# Fitting a minibinder to a sulfotransferase, side chain by side chain

The target is a sulfotransferase family protein from Alphaproteobacteria: MKVPRNIFESLVSNAGLPMIFVHTPKCGGSFVGQAFGQRLTRCPTLRWPEAKGHKTYLEYREIFGKRGVHLSDFVIFTVIRNPWDWHLSWYNYVSKDTNGTKSGMRLEHEQIRNLTFSEYTKWLEDQQQPRSPNDYARRQVSDWIIDENGDVAVNEILRQEALQDELSALKRKYGLYINIPTGKRVNASRQTDDYRKAYTTEDAERIARRHSRDLTLFGYRFE

The starting design is an 89-residue minibinder: MEEEFDVTVPVPNPENIEATAFAPGNDKDVELEVTPRPAPGNRVTLHIRARFPFDFDDPRQTEALIEVILKDRVTGQPQLVEIRLRPRQ

Folding the sequences together gives this model.
């Protein structure tokens, strides 16, 4: 369909620094989204339909590479989390609420809903059952941010445990016009001590082995 | 549908600008060509040639979004520009 040229108008805005958020699940992505909003700074992955959701660095490189867009033109950042705390959070999220669980997690919910947390940590090693399409529980956090050579390919790695301070530092480093939420405590960092009560020694070691690269790269400990 | 138009935006070093354009949500069906040229007063003019797949005769027609990454080839400093095209209607 062709339209005459004189029936168009263009509206132009300067959207600021091009950024990509590699949105790791259960690592504070909602807090990041609140801070970035729509008025002050553009983050393409928070606003683009094709880029929404939980995608890895390599997936973003493929999506944008097909369009001639180089990820080196972006400031790429992510949030990581203590893996023992992450698994407790994930278990509680997926096991308890079928009405809030998206269709991509229903298989996982049905497989773990009647498991104790200890049984869930063993379930992570179960190769006999079909895996959900997303299968986030079996990924290392580093899987989200490495290239094909295993090298970390993102510019900034923020820690969920100090996310307010980490985002403030990011804001200062890049001169971002974002509004970091205040006054409301994000208790994930305070709850890190509480996750230890959910683990036997054996289950904690199981998670340590599964996340061995993450521990090497990021220095998390069962503390 | 084909459109050819200019957009002028402020930049620190207009002589150094490289530009890459894409259309979020429609880029498989949109052909885009962008050519930057310096303009007076620390500005760059982006000459854009675009072919869109959608029908602007639809009374519920929404806008087309074009995003352009400007990069200073000397400093590497990037800048994002959004261009919204709407039927004049």
């Amino acid at each position: 369909m062709k339209v005459p040229r004189n029936i168009f108008e263009s509206l132009v805005s300067n959207a600021g620094l091009p950024m990509i958020f590699v949105h790791t699940p259960k690592c504070g992505g909602s807090f990041v989204g609140q801070a970035f909003g729509q008025r002050l700074t553009r983050c393409p992955t928070l606003r683009w339909p094709e880029a929404k959701g939980h995608k890895t660095y390599l997936e973003y490189r493929e999506i944008f590479g097909k369009r001639g867009v180089h990820l080196s033109d972006f400031v790429i950042f992510t949030v990581i989390r203590n893996p023992w705390d992450w698994h407790l959070s994930w278990y509680n999220y997926v096991s308890k609420d079928t009405n809030g669980t998206k269709s991509g997690m229903r298989l996982e919910h049905e497989q773990i809903r009647n498991l104790t947390f200890s049984e869930y940590t063993k379930w992570l090693e179960d190769q006999q059952q079909p895996r959900s399409p997303n299968d986030y529980a079996r990924r290392q956090v580093s899987d989200w941010i490495i290239d094909e050579n295993g090298d970390v390919a993102v510019n900034e790695i923020l820690r969920q445990e100090a996310l307010q301070d980490e985002l403030s530092a990011l804001k200062r480093k890049y001169g971002l016009y974002i509004n970091i939420p205040t006054g409301k405590r994000v208790n994930a960092s305070r709850q890190t001590d509480d996750y230890r009560k959910a683990y036997t020694t054996e289950d904690a070691e199981r998670i340590a082995r599964r996340h061995s690269r993450d521990l090497t790269l990021f220095g998390y400990r069962f503390e | 549908m084909e459109e050819e138009f200019d957009v002028t935006v402020p930049v620190p070093n207009p002589e150094n600008i490289e530009a890459t354009a894409f259309a979020p949500g429609n880029d498989k069906d949109v052909e885009l060509e962008v050519t930057p040229r310096p303009a007076p007063g620390n500005r760059v003019t982006l000459h854009i040639r675009a072919r869109f797949p959608f029908d602007f005769d639809d009374p519920r027609q929404t806008e087309a979004l074009i995003e352009v990454i400007l990069k200073d080839r000397v400093t590497g400093q990037p800048q994002l520009v959004e261009i919204r095209l709407r039927p004049r209607q």

The site centres on a target strand running from Phe8 to Gly16, which pairs with the binder's strand 6 through backbone hydrogen bonds. The binder's strand 1 lies against target Val3, Phe8 and Val12. Other binder residues meet a patch formed by target Pro18, Asp73 and Phe74, and a loop around target Trp48.

All structures and outcomes here are computed rather than measured, so real binding may differ. Each variant is built on, and compared with, the best design so far, called the working design.

## The target's N-terminal stretch

The replacement I83N, in strand 6, is predicted to destabilize the complex. Binder Ile83 only grazes target Ser10, Leu11 and Val12, and the asparagine variant has no reliable pose to inspect. One possibility is that isoleucine, which favors strands, helps hold this segment in shape for pairing.

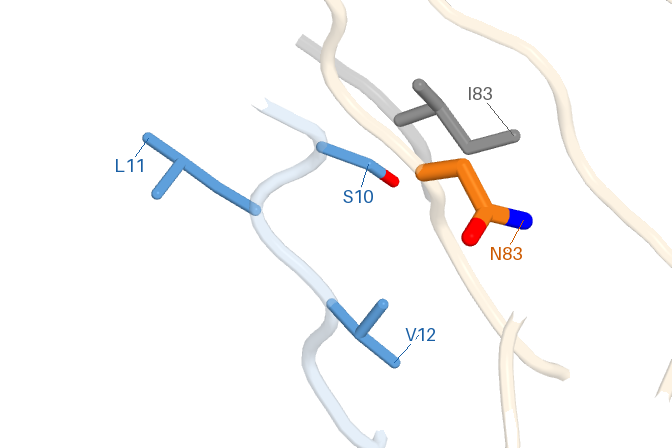
I83N beside target Ser10, Leu11 and Val12, with the old side chain gray, the new one orange and target residues blue. Here and below, any dashes link polar atoms that lie close in one sampled model; only those that persist from model to model count as bonds in the text.

With E3L, in strand 1, computed binding goes up. Binder Glu3 rests against target Arg5 and Phe8, whereas leucine sits against target Val3 and Phe8, probably a better match of nonpolar surfaces. Its neighbours engage too: binder Glu2 pairs its backbone with target Val3, binder Glu4 forms a salt bridge with target Lys2, and binder Phe5 meets target Phe8 as binder Phe56 lets go of it. E3L joins the working design.

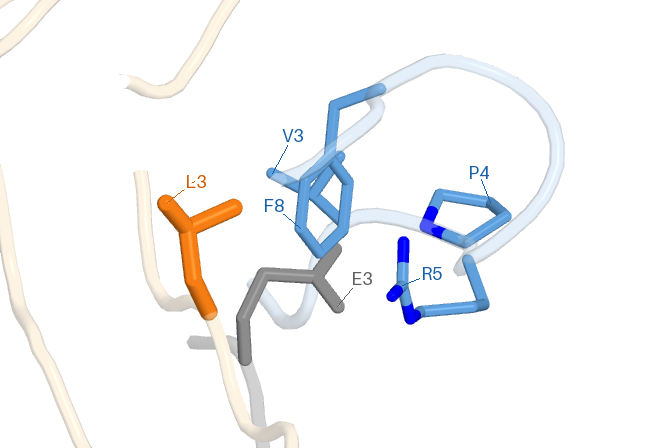
E3L with target Val3, Pro4, Arg5 and Phe8.

## The patch around target Pro18

P78L, in strand 6, ranks higher and is carried forward. Proline touches target Leu17 and Pro18, while leucine gives up Leu17 and reaches across Pro18, Asp73 and Phe74. The longer nonpolar side chain seems to cover this patch better. Binder Thr20 also gains contact with target Val69, and binder Glu67 with target Trp48.

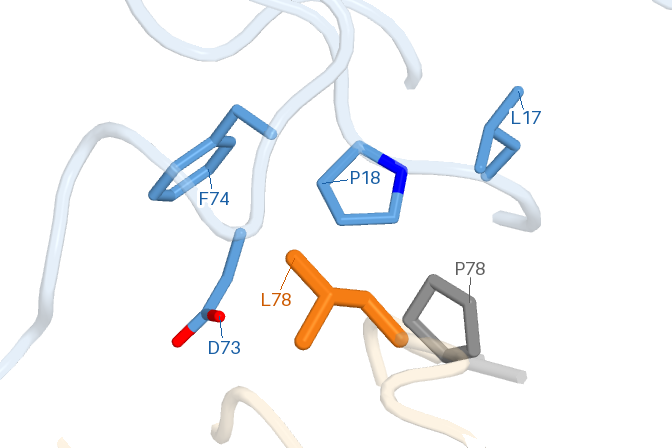
P78L with target Leu17, Pro18, Asp73 and Phe74.

At the same position, L78G lowers computed binding. Without a side chain, glycine loses the leucine's packing and merely brushes target Gly16, Leu17 and Pro18. Its flexibility may also loosen the strand. Binder Thr20 and Phe22 lose hold of target Val69 and Phe64, respectively, and the working design keeps Leu78.

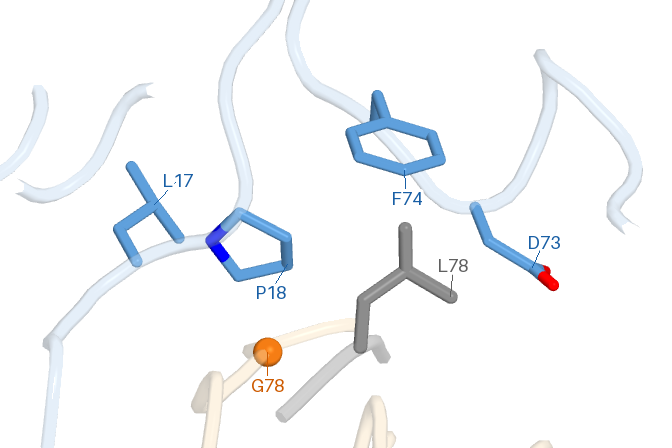
L78G with target Leu17, Pro18, Asp73 and Phe74.

## Across the binder's strands

L3V ranks lower than the working design. The new valine still touches target Phe8 but, unlike leucine, misses target Val3. Both side chains are nonpolar, so the difference is probably one of reach.

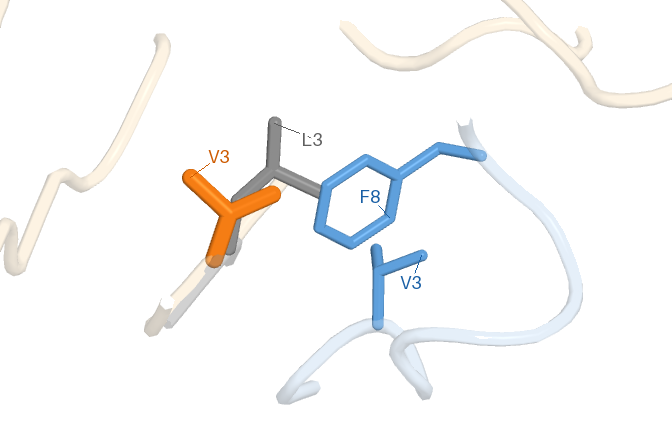
L3V with target Val3 and Phe8.

In strand 5, K71S is predicted to destabilize the complex. Binder Lys71 forms a salt bridge with target Asp73, whereas the short, neutral serine makes no lasting target contact. The lost charge pair is the likely cost, though binder Glu67 also slips off target Trp48.

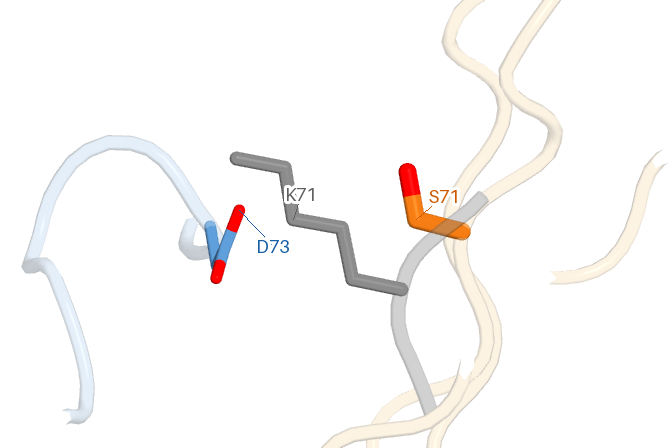
K71S with target Asp73.

Computed binding goes down with F5E, in strand 1. Binder Phe5 lies against target Phe8 and Ser10. Glutamate still touches Phe8, hydrogen-bonds to Ser10 and adds a salt bridge with target Arg5. Such polar links must compete with water, and here they apparently fail to repay the loss of an aromatic ring.

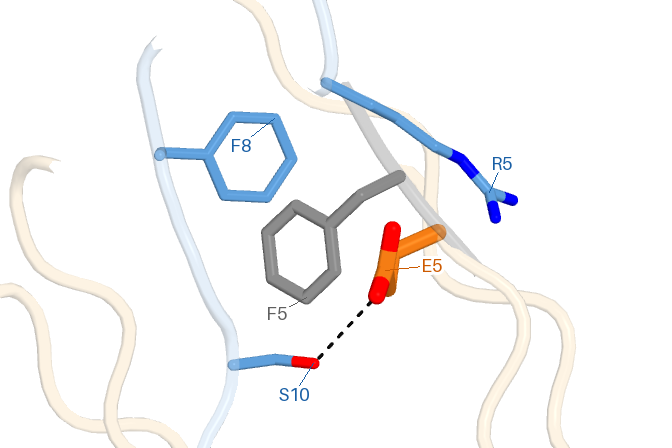
F5E with target Arg5, Phe8 and Ser10.

The variant I83Q ranks far lower and cannot be placed on the target with confidence. Isoleucine's glancing contacts with target Ser10, Leu11 and Val12 do not explain so large a drop. Since asparagine also ranks lower here, the position may need a nonpolar side chain to support the binder's own structure.

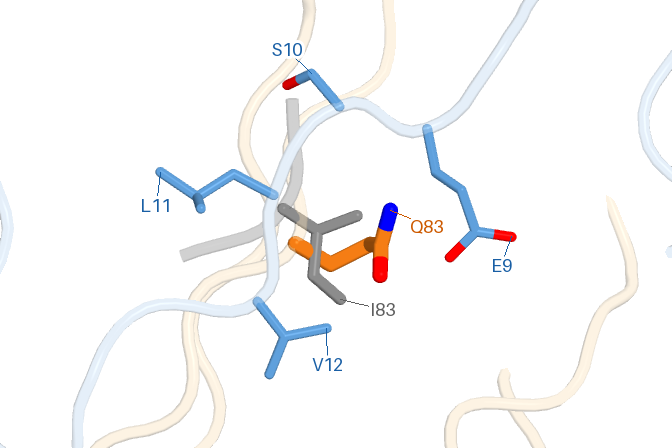
I83Q with target Glu9, Ser10, Leu11 and Val12.

## The target's Trp48 loop and paired strand

A23D, in the loop after binder strand 2, is predicted to destabilize the complex. Alanine only skims target Glu50, while aspartate hydrogen-bonds through its backbone to target Trp48. Losses elsewhere may outweigh that bond: binder Phe22, Gly25 and Glu67 give up contacts with target Phe64, Glu50 and Trp48, respectively. A negative charge near target Glu50 could also be unwelcome.

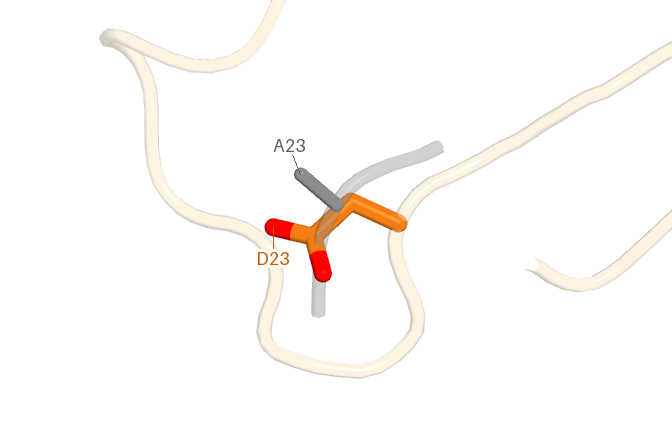
A23D, with no target residue close enough to be drawn.

With V7Y, in strand 1, computed binding falls sharply. Binder Val7 sits against target Val12, a pairing of small nonpolar side chains. The tyrosine variant yields no dependable pose, so crowding by its large ring is only a plausible explanation.

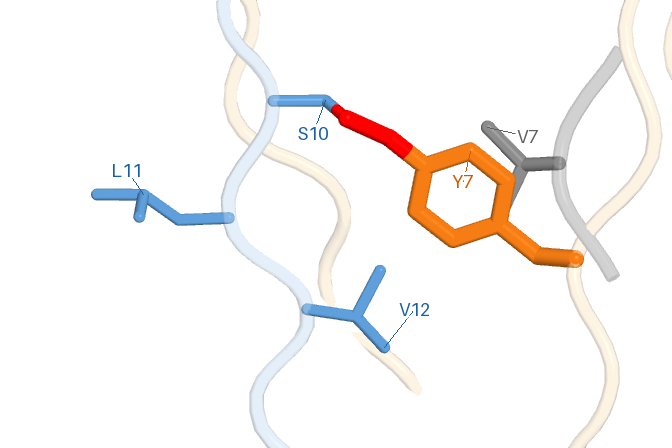
V7Y with target Ser10, Leu11 and Val12.

Together, A23S and N26P are predicted to stabilize the complex greatly, and both enter the working design. Binder Ala23 and Asn26 hardly reach target Glu50. Afterwards, the backbone of Ser23 hydrogen-bonds to target Trp48, and Pro26 rests against target Arg47.

The surrounding contacts shift as well. Binder Phe22 gains target Phe74, and strand 1 adds packing against target Met1 and Arg5. Meanwhile, binder Pro24, Gly25 and Asp27 lose their respective links to target Trp48, Glu50 and Arg67. Proline may stiffen the loop in a useful shape that a small serine can accommodate, but neither replacement is tested alone, so the credit belongs to the pair.

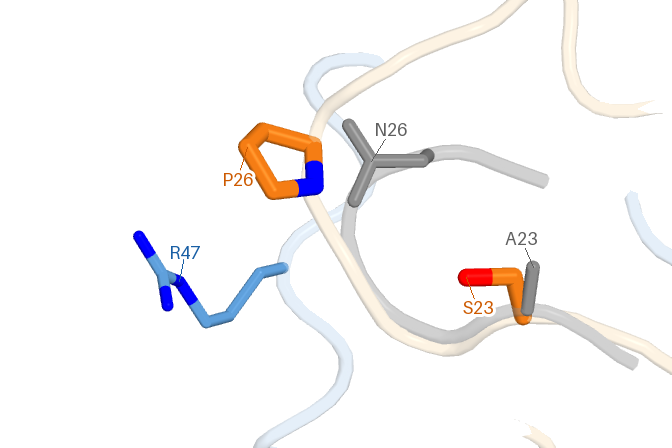
A23S and N26P with target Arg47, the old binder laid onto the new pose.

Near the binder's C-terminus, R88K leaves computed binding about the same, so Arg88 stays. Lysine keeps the backbone pairing with target Ile7 and the packing against Ile7 and Phe8. It also touches target Asn6, but lacks arginine's hydrogen bonds to the Asn6 and Phe8 backbones. Those bonds therefore seem dispensable when the rest is preserved.

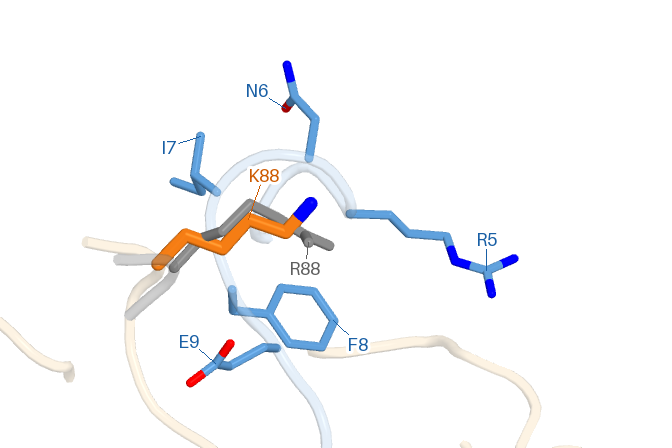
R88K with target Arg5, Asn6, Ile7, Phe8 and Glu9.

A variant combining the loop replacements P24E and F56Y ranks far lower. Binder Pro24 has a backbone hydrogen bond with target Arg47, which glutamate exchanges for a salt bridge to that residue and packing against Arg47 and Trp48. Binder Phe56 grazes target Phe8, while tyrosine finds no steady contact. Strand 1 also loses packing against target Met1, Lys2 and Arg5. Giving up proline's rigidity could be costly, but the effects of the two replacements cannot be separated.

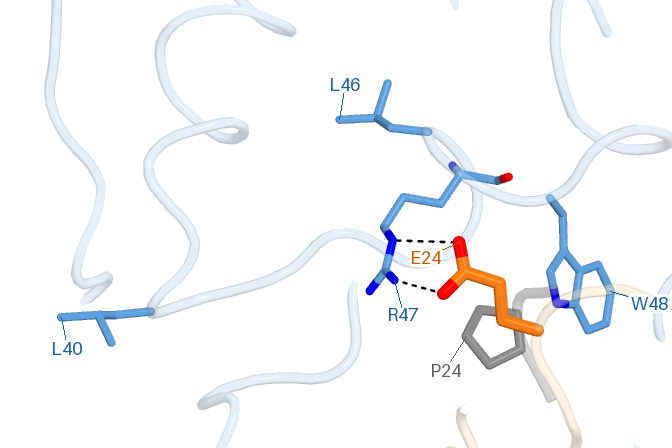
P24E with target Leu40, Leu46, Arg47 and Trp48.

## Binder strand 5 and its surroundings

S23V with I69H is predicted to destabilize the complex severely. In the working design, binder Ser23 bonds through its backbone to target Trp48, and binder Ile69 lies against target Pro18, Asp73 and Phe74. No trustworthy pose emerges for the variant. Branched valine might strain the loop, the more polar histidine might fit the patch poorly, or both.

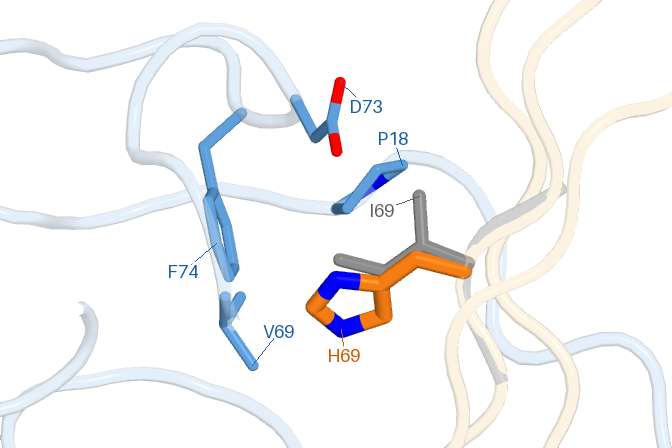
I69H with target Pro18, Val69, Asp73 and Phe74, the variant laid onto the earlier design's pose.

Pairing E2Y with L78H sends computed binding down. At binder position 2, tyrosine keeps glutamate's contact with target Lys2 and backbone pairing with target Val3, but loses target Met1. At position 78, histidine still touches target Pro18 and Asp73 and adds a hydrogen bond to the Asp73 backbone, yet lacks leucine's contact with target Phe74. Either loss could account for the result.

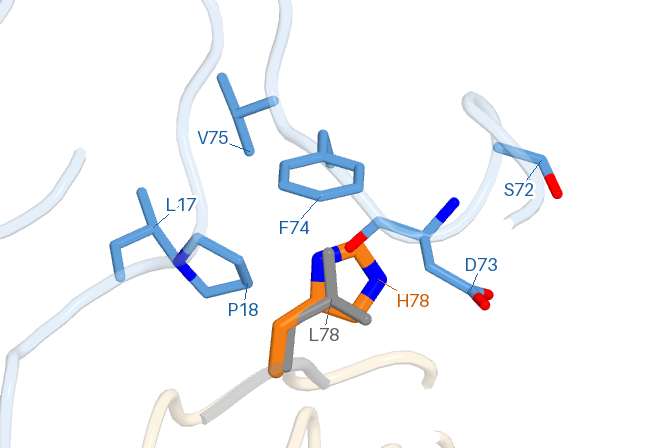
L78H with target residues including Pro18, Asp73 and Phe74.

L65I, in strand 5, ranks about level with the working design and is not adopted. Neither side chain holds a steady contact with the target, which fits a neutral result. Elsewhere, binder Phe56 gains target Phe8 while binder Phe5 loses target Ser10.

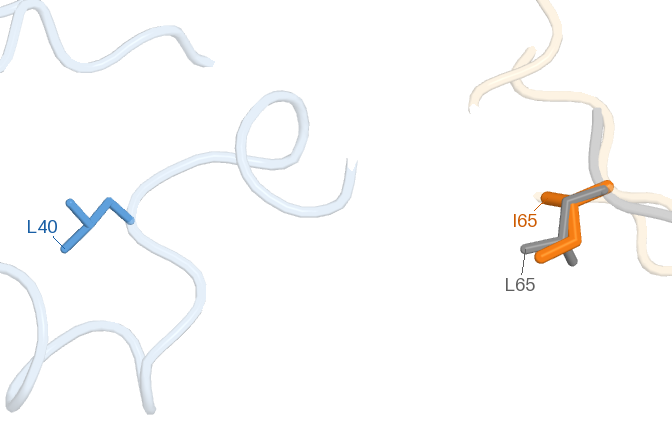
L65I with target Leu40.

## The whole interface

The best design overall carries E3L, P78L, A23S and N26P. It ranks far higher than the start, and its interface is predicted with confidence.

Its sequence is: MELEFDVTVPVPNPENIEATAFSPGPDKDVELEVTPRPAPGNRVTLHIRARFPFDFDDPRQTEALIEVILKDRVTGQLQLVEIRLRPRQ

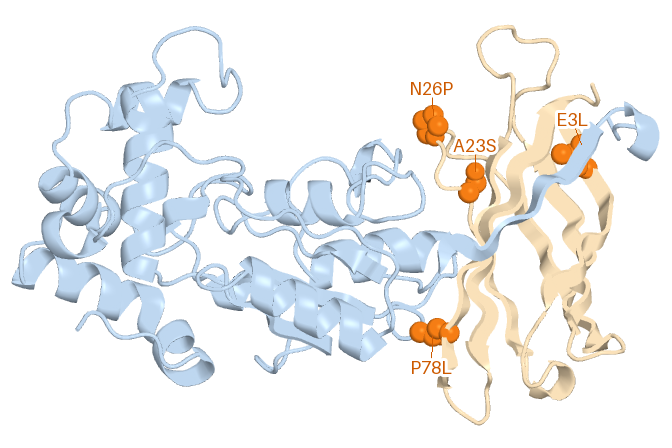
The final complex, with the target pale blue, the binder pale orange and the side chains that differ from the start as orange spheres.

The predictions favor a binder that pairs its backbone with the target through positions 80, 82, 84, 86 and 88, and supports that pairing with well-sized nonpolar side chains. On strand 1, that means a leucine at 3 to span target Val3 and Phe8, an aromatic ring at 5 and a compact valine at 7. At the patch of target Pro18, Asp73 and Phe74, they favor binder Leu78 alongside Ile69, with a positive charge at 71. Against target Arg47 and Trp48, the preferred binder loop combines Ser23 and Pro26 and retains Pro24.

Conservative swaps at binder positions 65 and 88 appear tolerated. The predictions argue against polar amides at 83, a bulky ring at 7, shorter side chains at 3, 71 or 78, and acidic ones at 5 or 23. On this surface, a new salt bridge or hydrogen bond does not reliably raise computed binding when it comes at the expense of existing packing.